# Tuning a minibinder against a CoA-binding domain protein

The target is a CoA-binding domain-containing protein from Synergistales.

Target sequence: MEWERIIKEYVCSPCKVAVLGATVETGKPVSGVLSYLKSREFVIYPVNPKYIGLKIFDLDFYSSIKGIPEAIDILLVFIGPKNQGFLLDELKQIAYKPIIWFQPGAQNPQLEEKLKELGYDVVSGECIMAVHSTNCR

Starting minibinder: MSELEKIFEELYKVKDSEEFVELFDRAADVIRNISSEELIKKGKKYLKKIKKEIKDEEDYEQKLSYFIALISLHPNYSEVKSNLSDLLEDYQ

Modelled complex:
């Protein structure tokens, strides 16, 4: 999928976003991006098994991508590459292919190449908040 | 003091993500329209300041992440990032 289409259809048109590495700490950068997207009418699914039963901005946490009750459009990756070893296996457990979006600092060239070979759309090293601010009204 | 320097002074004082998002929205036009050269020059100064002055690792990483988000607004972000790479090793 072309970058311009991703921007138009998935960034400037609010969609369903899972946030891998979300936290309960409102001061963390991931929480700022989550807050930004929520205020722009994105539907947000925070993913972090550490925080099951807790909330961030009135949103419940999910333990896994497959535990989310609907198909998501974007998987936002905030966890560092050292912590991404499980990701491919978890993605194989769902019947659809979200855009896999690696935030700055989360890039993983080997995993990104494998995901592209498997037919995923991959965004690498872009800040979704900056992309939205620059390209969307 | 330049608008960019004021933005970096505010960024240094940001305590949480809500304050950051407010600053991010106000800073967007300044960051988009400034020269790559000026952003690199002032960005290096800011990055050296936070590395020297912020002792808490979590606070340092927070400020660094917010800085990355701000400079990502720049139309020549790849050039800016490349010229700051020594100071941004963790966020390449």

All structures and binding changes here are computed predictions, not lab measurements.

## Helix 2 at the target's Met129 and Ser133

When F24I is introduced into the starting design, predicted binding to the target is weakened. Phe24, in the binder's helix 2, rests against the target's Met129, Ala130 and Ser133, while the isoleucine variant cannot be placed reliably. A shorter, branched side chain probably covers this patch less well than a flat ring. The starting design remains the template, meaning the best design so far and the one on which the next step builds.

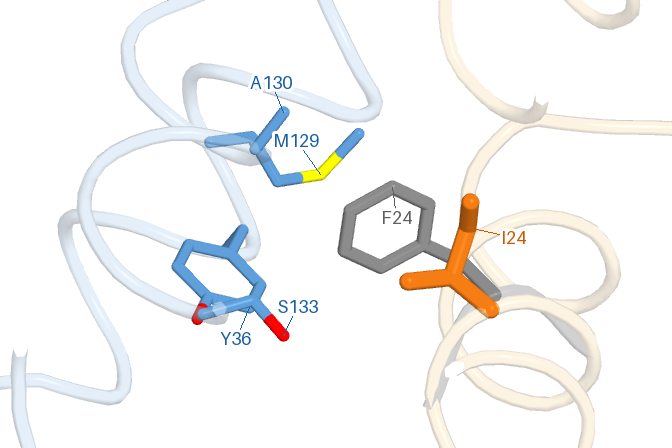
F24I laid onto the template's pose, with the old side chain in gray, the new one in orange and the target's Tyr36, Met129, Ala130 and Ser133 in blue. These views use one predicted model apiece and draw its polar contacts as dashes; some don't hold up in repeat predictions, and the text doesn't count them.

Swapping in F24Y/V30K is expected to make a weaker binder. The binder's Val30, also in helix 2, has no consistent target contact, and the double mutant has no dependable pose. Tyrosine's hydroxyl may be awkward to bury where Phe24 sits, but the lysine could also be responsible.

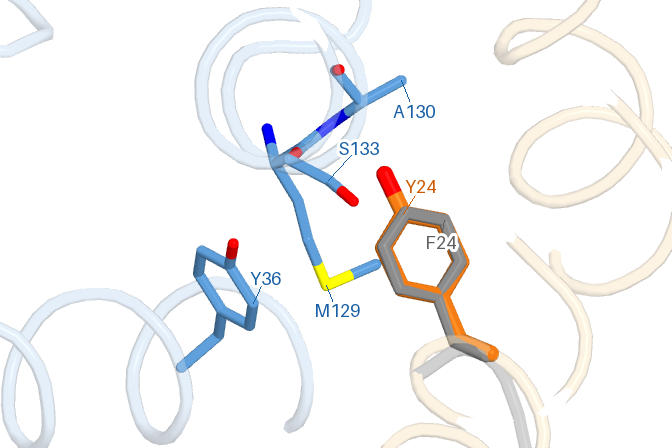
F24Y overlaid on the template's pose, beside the target's Tyr36, Met129, Ala130 and Ser133.

The modelled interface after F24K is plausibly less stable. Again the binder finds no convincing position. Lysine replaces the ring with a flexible, charged chain, and the target's Met129 and Ala130 presumably offer nothing to repay the cost of pulling that charge out of water.

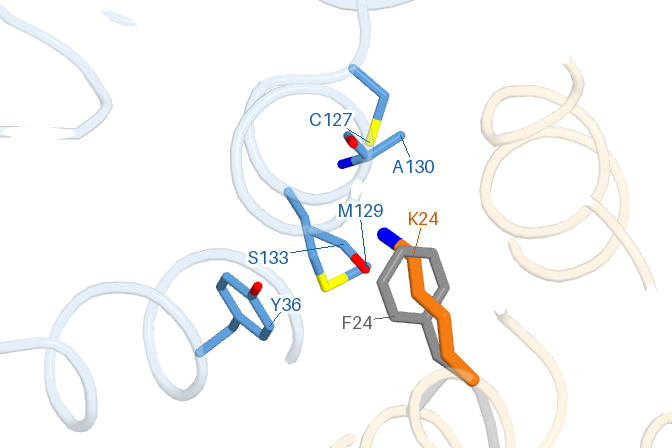
F24K overlaid on the template's pose, near the target's Cys127, Met129, Ala130 and Ser133.

## Around the target's Pro29 and Gly32

With S65Y/S78K, predicted binding improves, and the pair enters the template. In binder helix 4, Ser65 lies against the target's Pro29. Tyr65 keeps that contact and adds a hydrogen bond to the target's Gln103, and aromatic rings generally sit well on proline. In binder helix 5, Lys78 grazes the target's Glu126, whereas serine had no regular partner.

Elsewhere, the binder's Ser17 now meets the target's Ser31, and its Val21 and Phe24 meet the target's Tyr36. This step alone cannot divide the credit between the mutations.

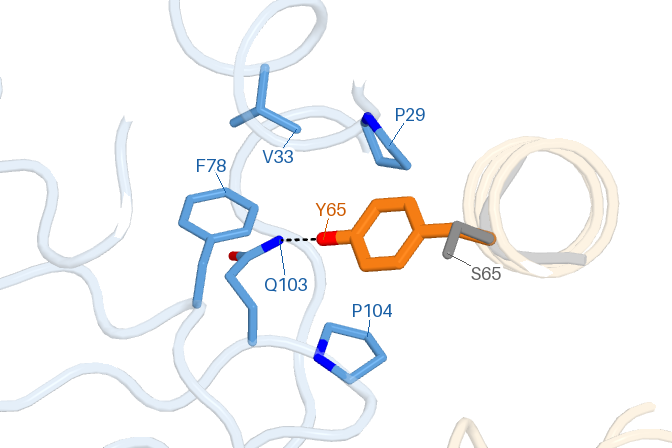
S65Y among the target's Pro29, Val33, Phe78, Gln103 and Pro104.

Y65T/Y91D is predicted to leave a far weaker binder. It removes the ring at the target's Pro29 and Gln103 together with Tyr91, which lies in the binder's tail against the target's Gly105. No trustworthy pose remains. Lost aromatic packing is a likely cause, though either mutation could dominate.

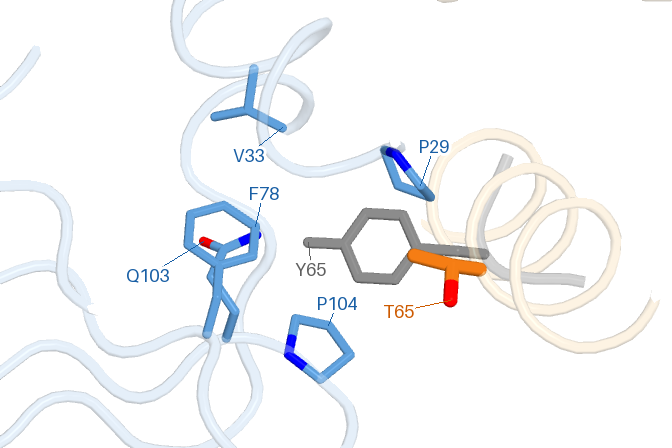
Y65T with the target's Pro29, Val33, Phe78, Gln103 and Pro104.

After V21Y, the computed interface is much less stable. Val21 in binder helix 2 fits against the target's Gly32 and Tyr36, and the tyrosine variant cannot be positioned with confidence. Glycine lets a neighbouring helix come very close, so there is probably no room for a large ring.

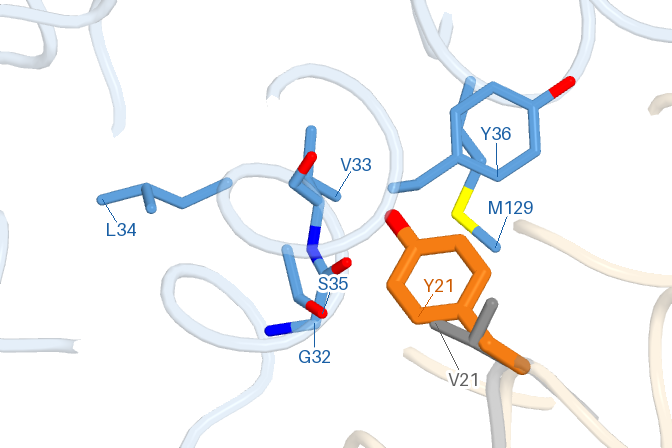
V21Y overlaid on the template's pose, near the target's Gly32, Ser35, Tyr36 and Met129.

## From the target's Glu126 to Thr134

When A28R goes into the template, predicted binding improves, and the mutation is kept. Ala28 in binder helix 2 only just reaches the target's Ser133, whereas arginine hydrogen-bonds to both its side chain and its backbone. The binder's Arg32 gives up those same bonds and, along with Leu73, settles against the target's Thr134. The gain may come from holding Ser133 from a better position while extending the packing nearby.

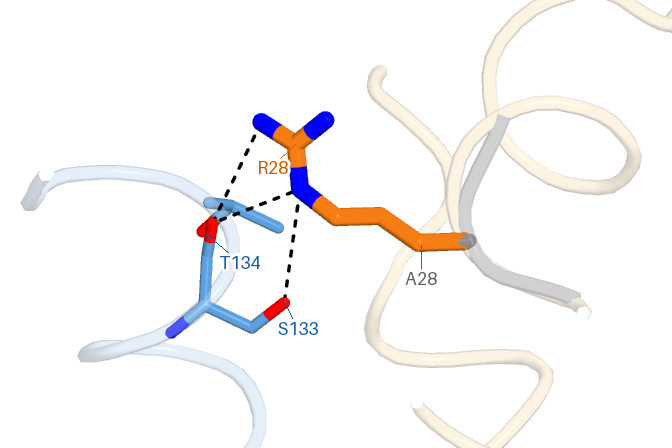
A28R beside the target's Ser133 and Thr134.

Swapping in K78M is expected to weaken binding. The binder's Lys78 brushes the target's Glu126, while methionine makes no lasting contact. The two side chains are similar in length, so the positive charge is probably what matters, since opposite charges attract even without tight packing.

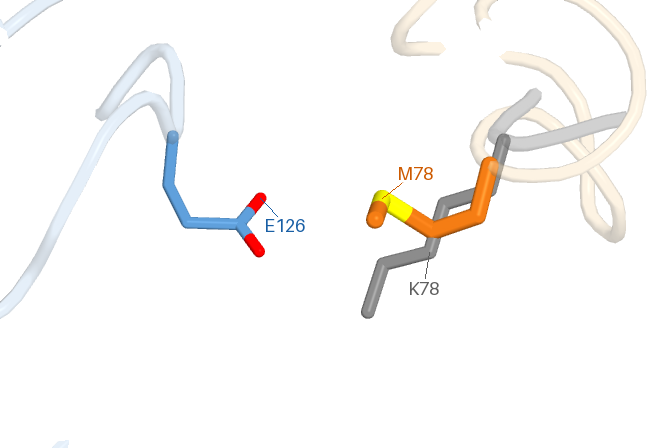
K78M near the target's Glu126.

The modelled interface after F24V is far less stable. In this template, the binder's Phe24 touches the target's Tyr36 as well as Met129, Ala130 and Ser133, and valine yields no reliable pose. Together with isoleucine, lysine and, less cleanly, tyrosine, this suggests a site suited to a large, flat, wholly nonpolar side chain.

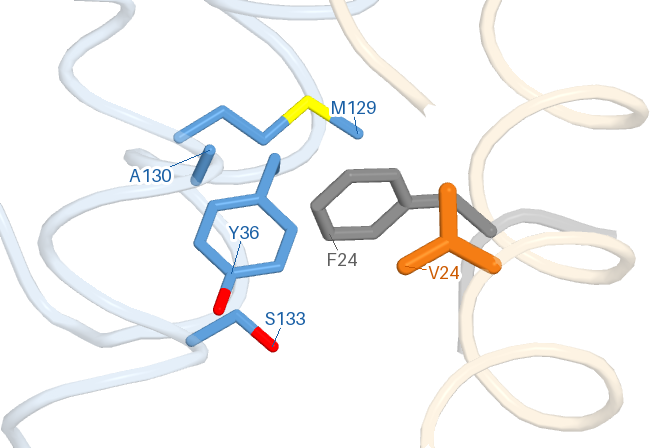
F24V overlaid on the template's pose, with the target's Tyr36, Met129, Ala130 and Ser133.

Introducing A27H/L73I sharply weakens predicted binding. Ala27 in binder helix 2 has no persistent target contact, while Leu73 in binder helix 4 leans on the target's Thr134. The variant's placement is uncertain. Histidine might crowd the binder's own fold, or isoleucine's branch might fit poorly, and the two effects cannot be separated here.

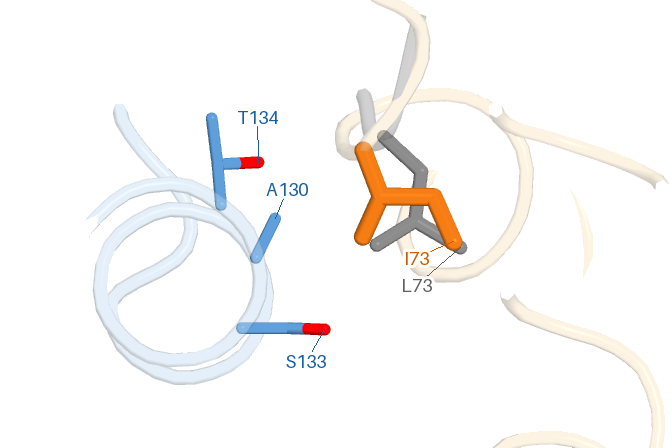
L73I beside the target's Ala130, Ser133 and Thr134.

A69K is predicted to make a much weaker binder. Ala69 in binder helix 4 lightly touches the target's Cys127 and Ala130, and lysine leaves no well-defined complex. A small residue with little contact does not always have spare room, and this spot is probably too enclosed for a long, charged chain.

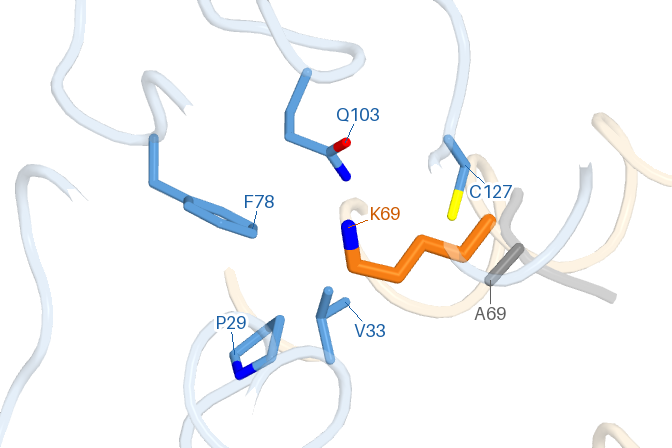
A69K among the target's Pro29, Val33, Phe78, Gln103 and Cys127.

## The target's Gln103, Arg40 and Met129

After Y65F, the modelled interface is plausibly less stable. The binder's Phe65 still covers the target's Pro29 and also touches Val33 and Phe78, but it cannot hydrogen-bond to Gln103. The backbone bond from the binder's Gln92 to the target's Gln107 disappears too. Because only a hydroxyl is removed, this step suggests that tyrosine's polar tip contributes something that added packing does not replace.

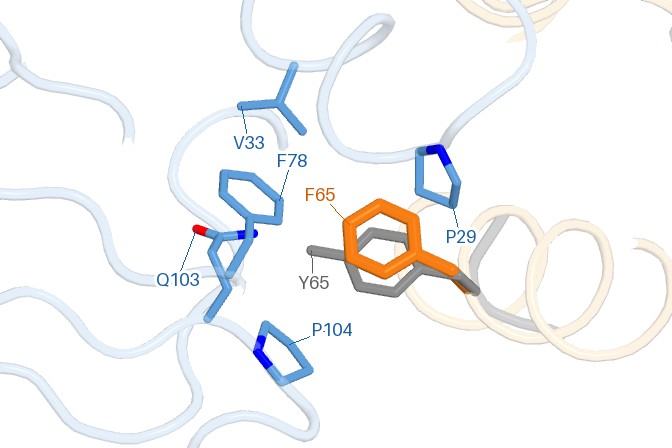
Y65F with the target's Pro29, Val33, Phe78, Gln103 and Pro104.

When D25E is introduced, predicted binding improves, giving a new template. Both Asp25 and Glu25, in binder helix 2, form a salt bridge with the target's Arg40. Meanwhile, the binder's Ser17 gains contact with the target's Gly27, and its Phe24 loses the target's Tyr36. These shifts do not clearly explain the gain. Glutamate's longer reach may ease the salt bridge, and it generally suits helices better than aspartate.

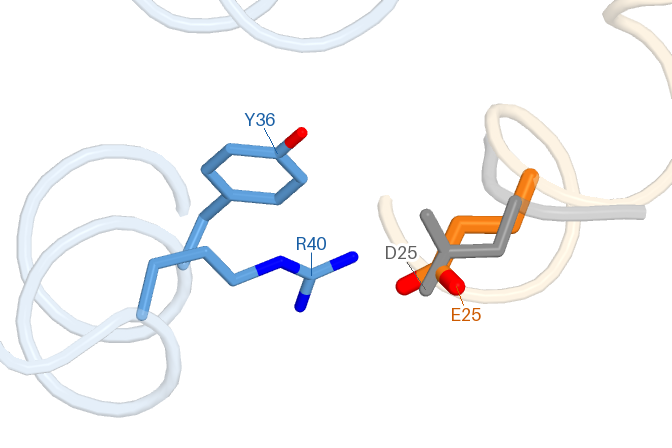
D25E beside the target's Tyr36 and Arg40.

Swapping in D16A/F20Y is expected to give a far weaker binder. Asp16, in a binder loop, skims the target's Gly27, and alanine skims both Thr26 and Gly27. Either ring at position 20 in binder helix 2 rests on the target's Met129, and the binder's Tyr65 even gains the target's Pro104. The contacts do not account for the drop. A poorly accommodated hydroxyl and the lost charge are both possible causes.

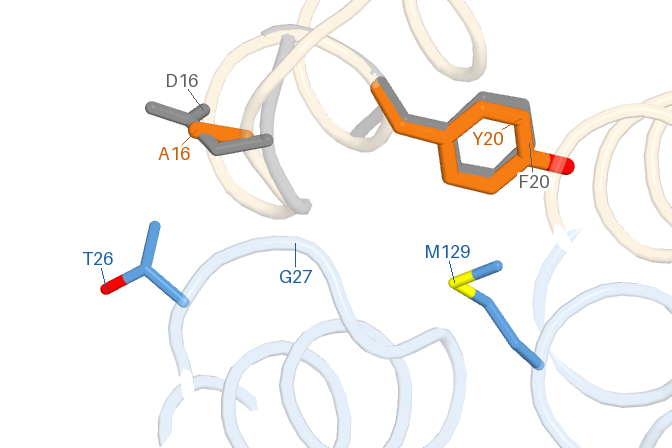
F20Y and D16A with the target's Thr26, Gly27 and Met129.

## The target loop at Pro104 and Gly105

The modelled interface after D90T is about as stable as before, so the template keeps aspartate. Asp90 in the binder's tail makes only glancing contact with the target's Gly105 and Gln107. Thr90 forms a backbone-to-backbone hydrogen bond with Gly105, but the binder's Gln92 loses its bond to Gln107. The gain and loss may simply cancel.

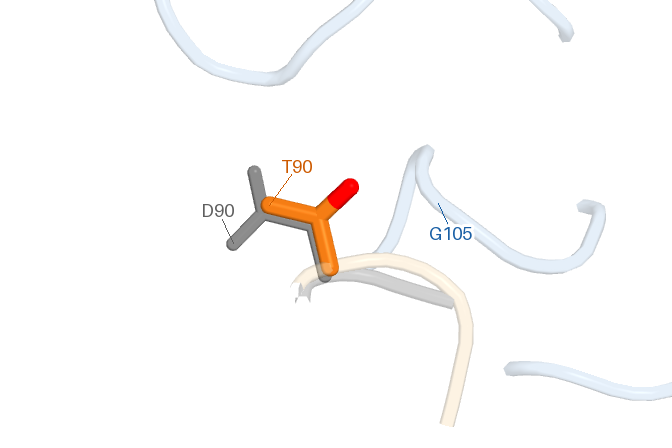
D90T beside the target's Gly105.

With I68V, predicted binding improves, and valine is carried forward. Both side chains, in binder helix 4, sit against the target's Pro104, so the new contacts appear elsewhere. The binder's Tyr65 adds the target's Val33 and Pro104, and its Lys81 hydrogen-bonds to the backbone of the target's Gly125. Trimming a methyl group plausibly lets the surfaces settle closer together.

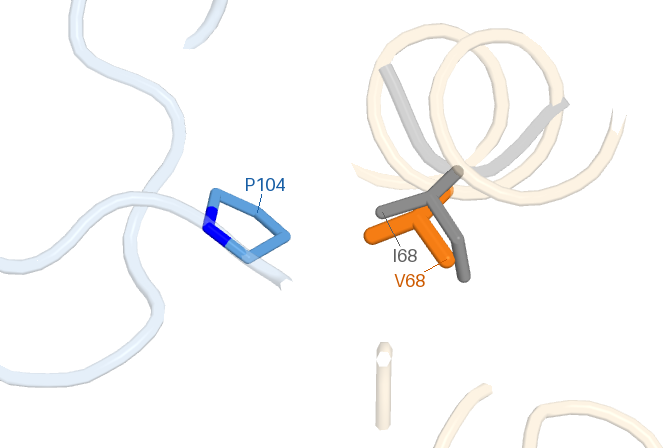
I68V against the target's Pro104.

Y91S is predicted to leave a weaker binder. The binder's Tyr91 lies across the target's Pro104 and Gly105, whereas serine keeps no regular contact. The binder also loses the contact from Tyr65 to the target's Val33 and the bond from Gln92 to the target's Gln107. The ring probably anchors the tail on this loop, which would also fit the earlier result with Y65T/Y91D.

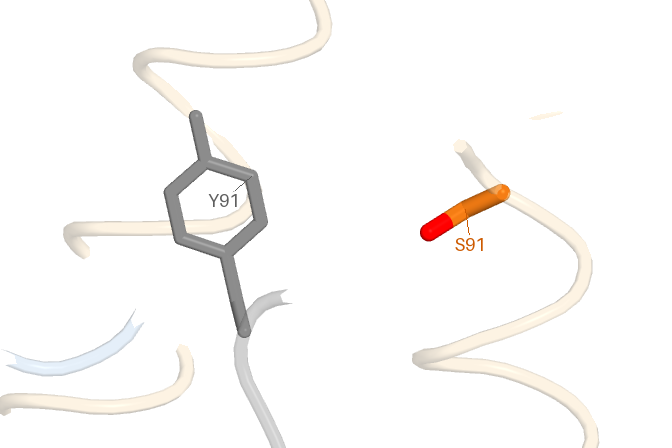
Y91S, with the template binder laid onto the variant's pose and no target residue close enough to draw.

## The target loop at Thr26 and Gly27

After Y66L, the modelled interface is plausibly more stable, and leucine joins the template. Tyr66 in binder helix 4 touches the target's Pro29 and hydrogen-bonds to the backbone of Gly27, while leucine keeps only the proline contact. The binder's Ser17 rearranges, trading bonds to the backbone of the target's Gly27 and Gly32 for a backbone bond with Thr26 and contact with Ser31. The smaller side chain may let this region seat better, outweighing the lost hydrogen bond.

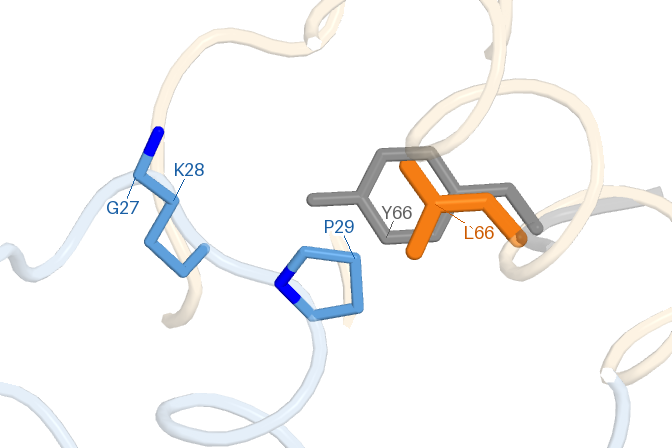
Y66L near the target's Gly27, Lys28 and Pro29.

## The whole interface

The best design carries D25E/A28R/S65Y/Y66L/I68V/S78K. It is predicted to bind far better than the start, and its interface is modelled with confidence.

Final sequence: MSELEKIFEELYKVKDSEEFVELFERARDVIRNISSEELIKKGKKYLKKIKKEIKDEEDYEQKLYLFVALISLHPNYKEVKSNLSDLLEDYQ

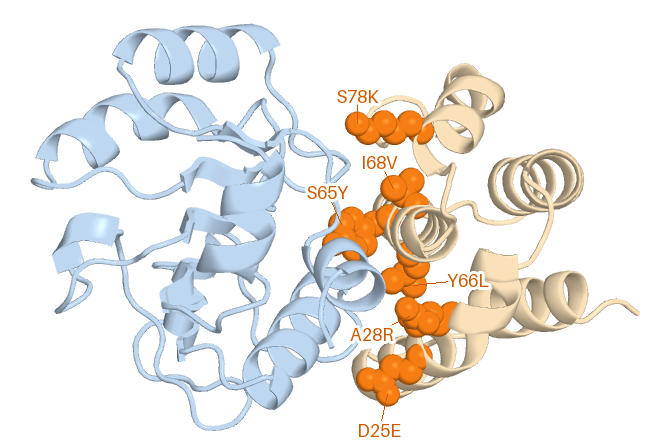
The final complex, with the target in pale blue, the binder in pale orange and the side chains that differ from the start as orange spheres.

On binder helix 2, the predictions favor a nonpolar center with polar neighbours. Phe20 and Phe24 cover the target's Met129, and a compact Val21 fits against the target's Gly32 and Tyr36. Around them, serine at 17 bonds to the target's Thr26, glutamate at 25 pairs with its Arg40, and arginine at 28 holds its Ser133.

On binder helix 4, they favor tyrosine at 65, whose ring packs among the target's Pro29, Val33, Phe78 and Pro104 while its hydroxyl reaches Gln103. Its neighbours do best as modest nonpolar residues: leucine at 66, valine at 68 and alanine at 69. Farther along the binder, a positive charge is preferred at 78, near the target's Glu126, and an aromatic ring at 91, over the target's Pro104 and Gly105.

The predictions argue against replacing the binder's Phe24, putting bulk at 21 or a long, charged chain at 69, and removing the hydroxyl at 65, the charge at 78 or the ring at 91. D16A/F20Y and A27H/L73I are also disfavored, although they were tested only as pairs.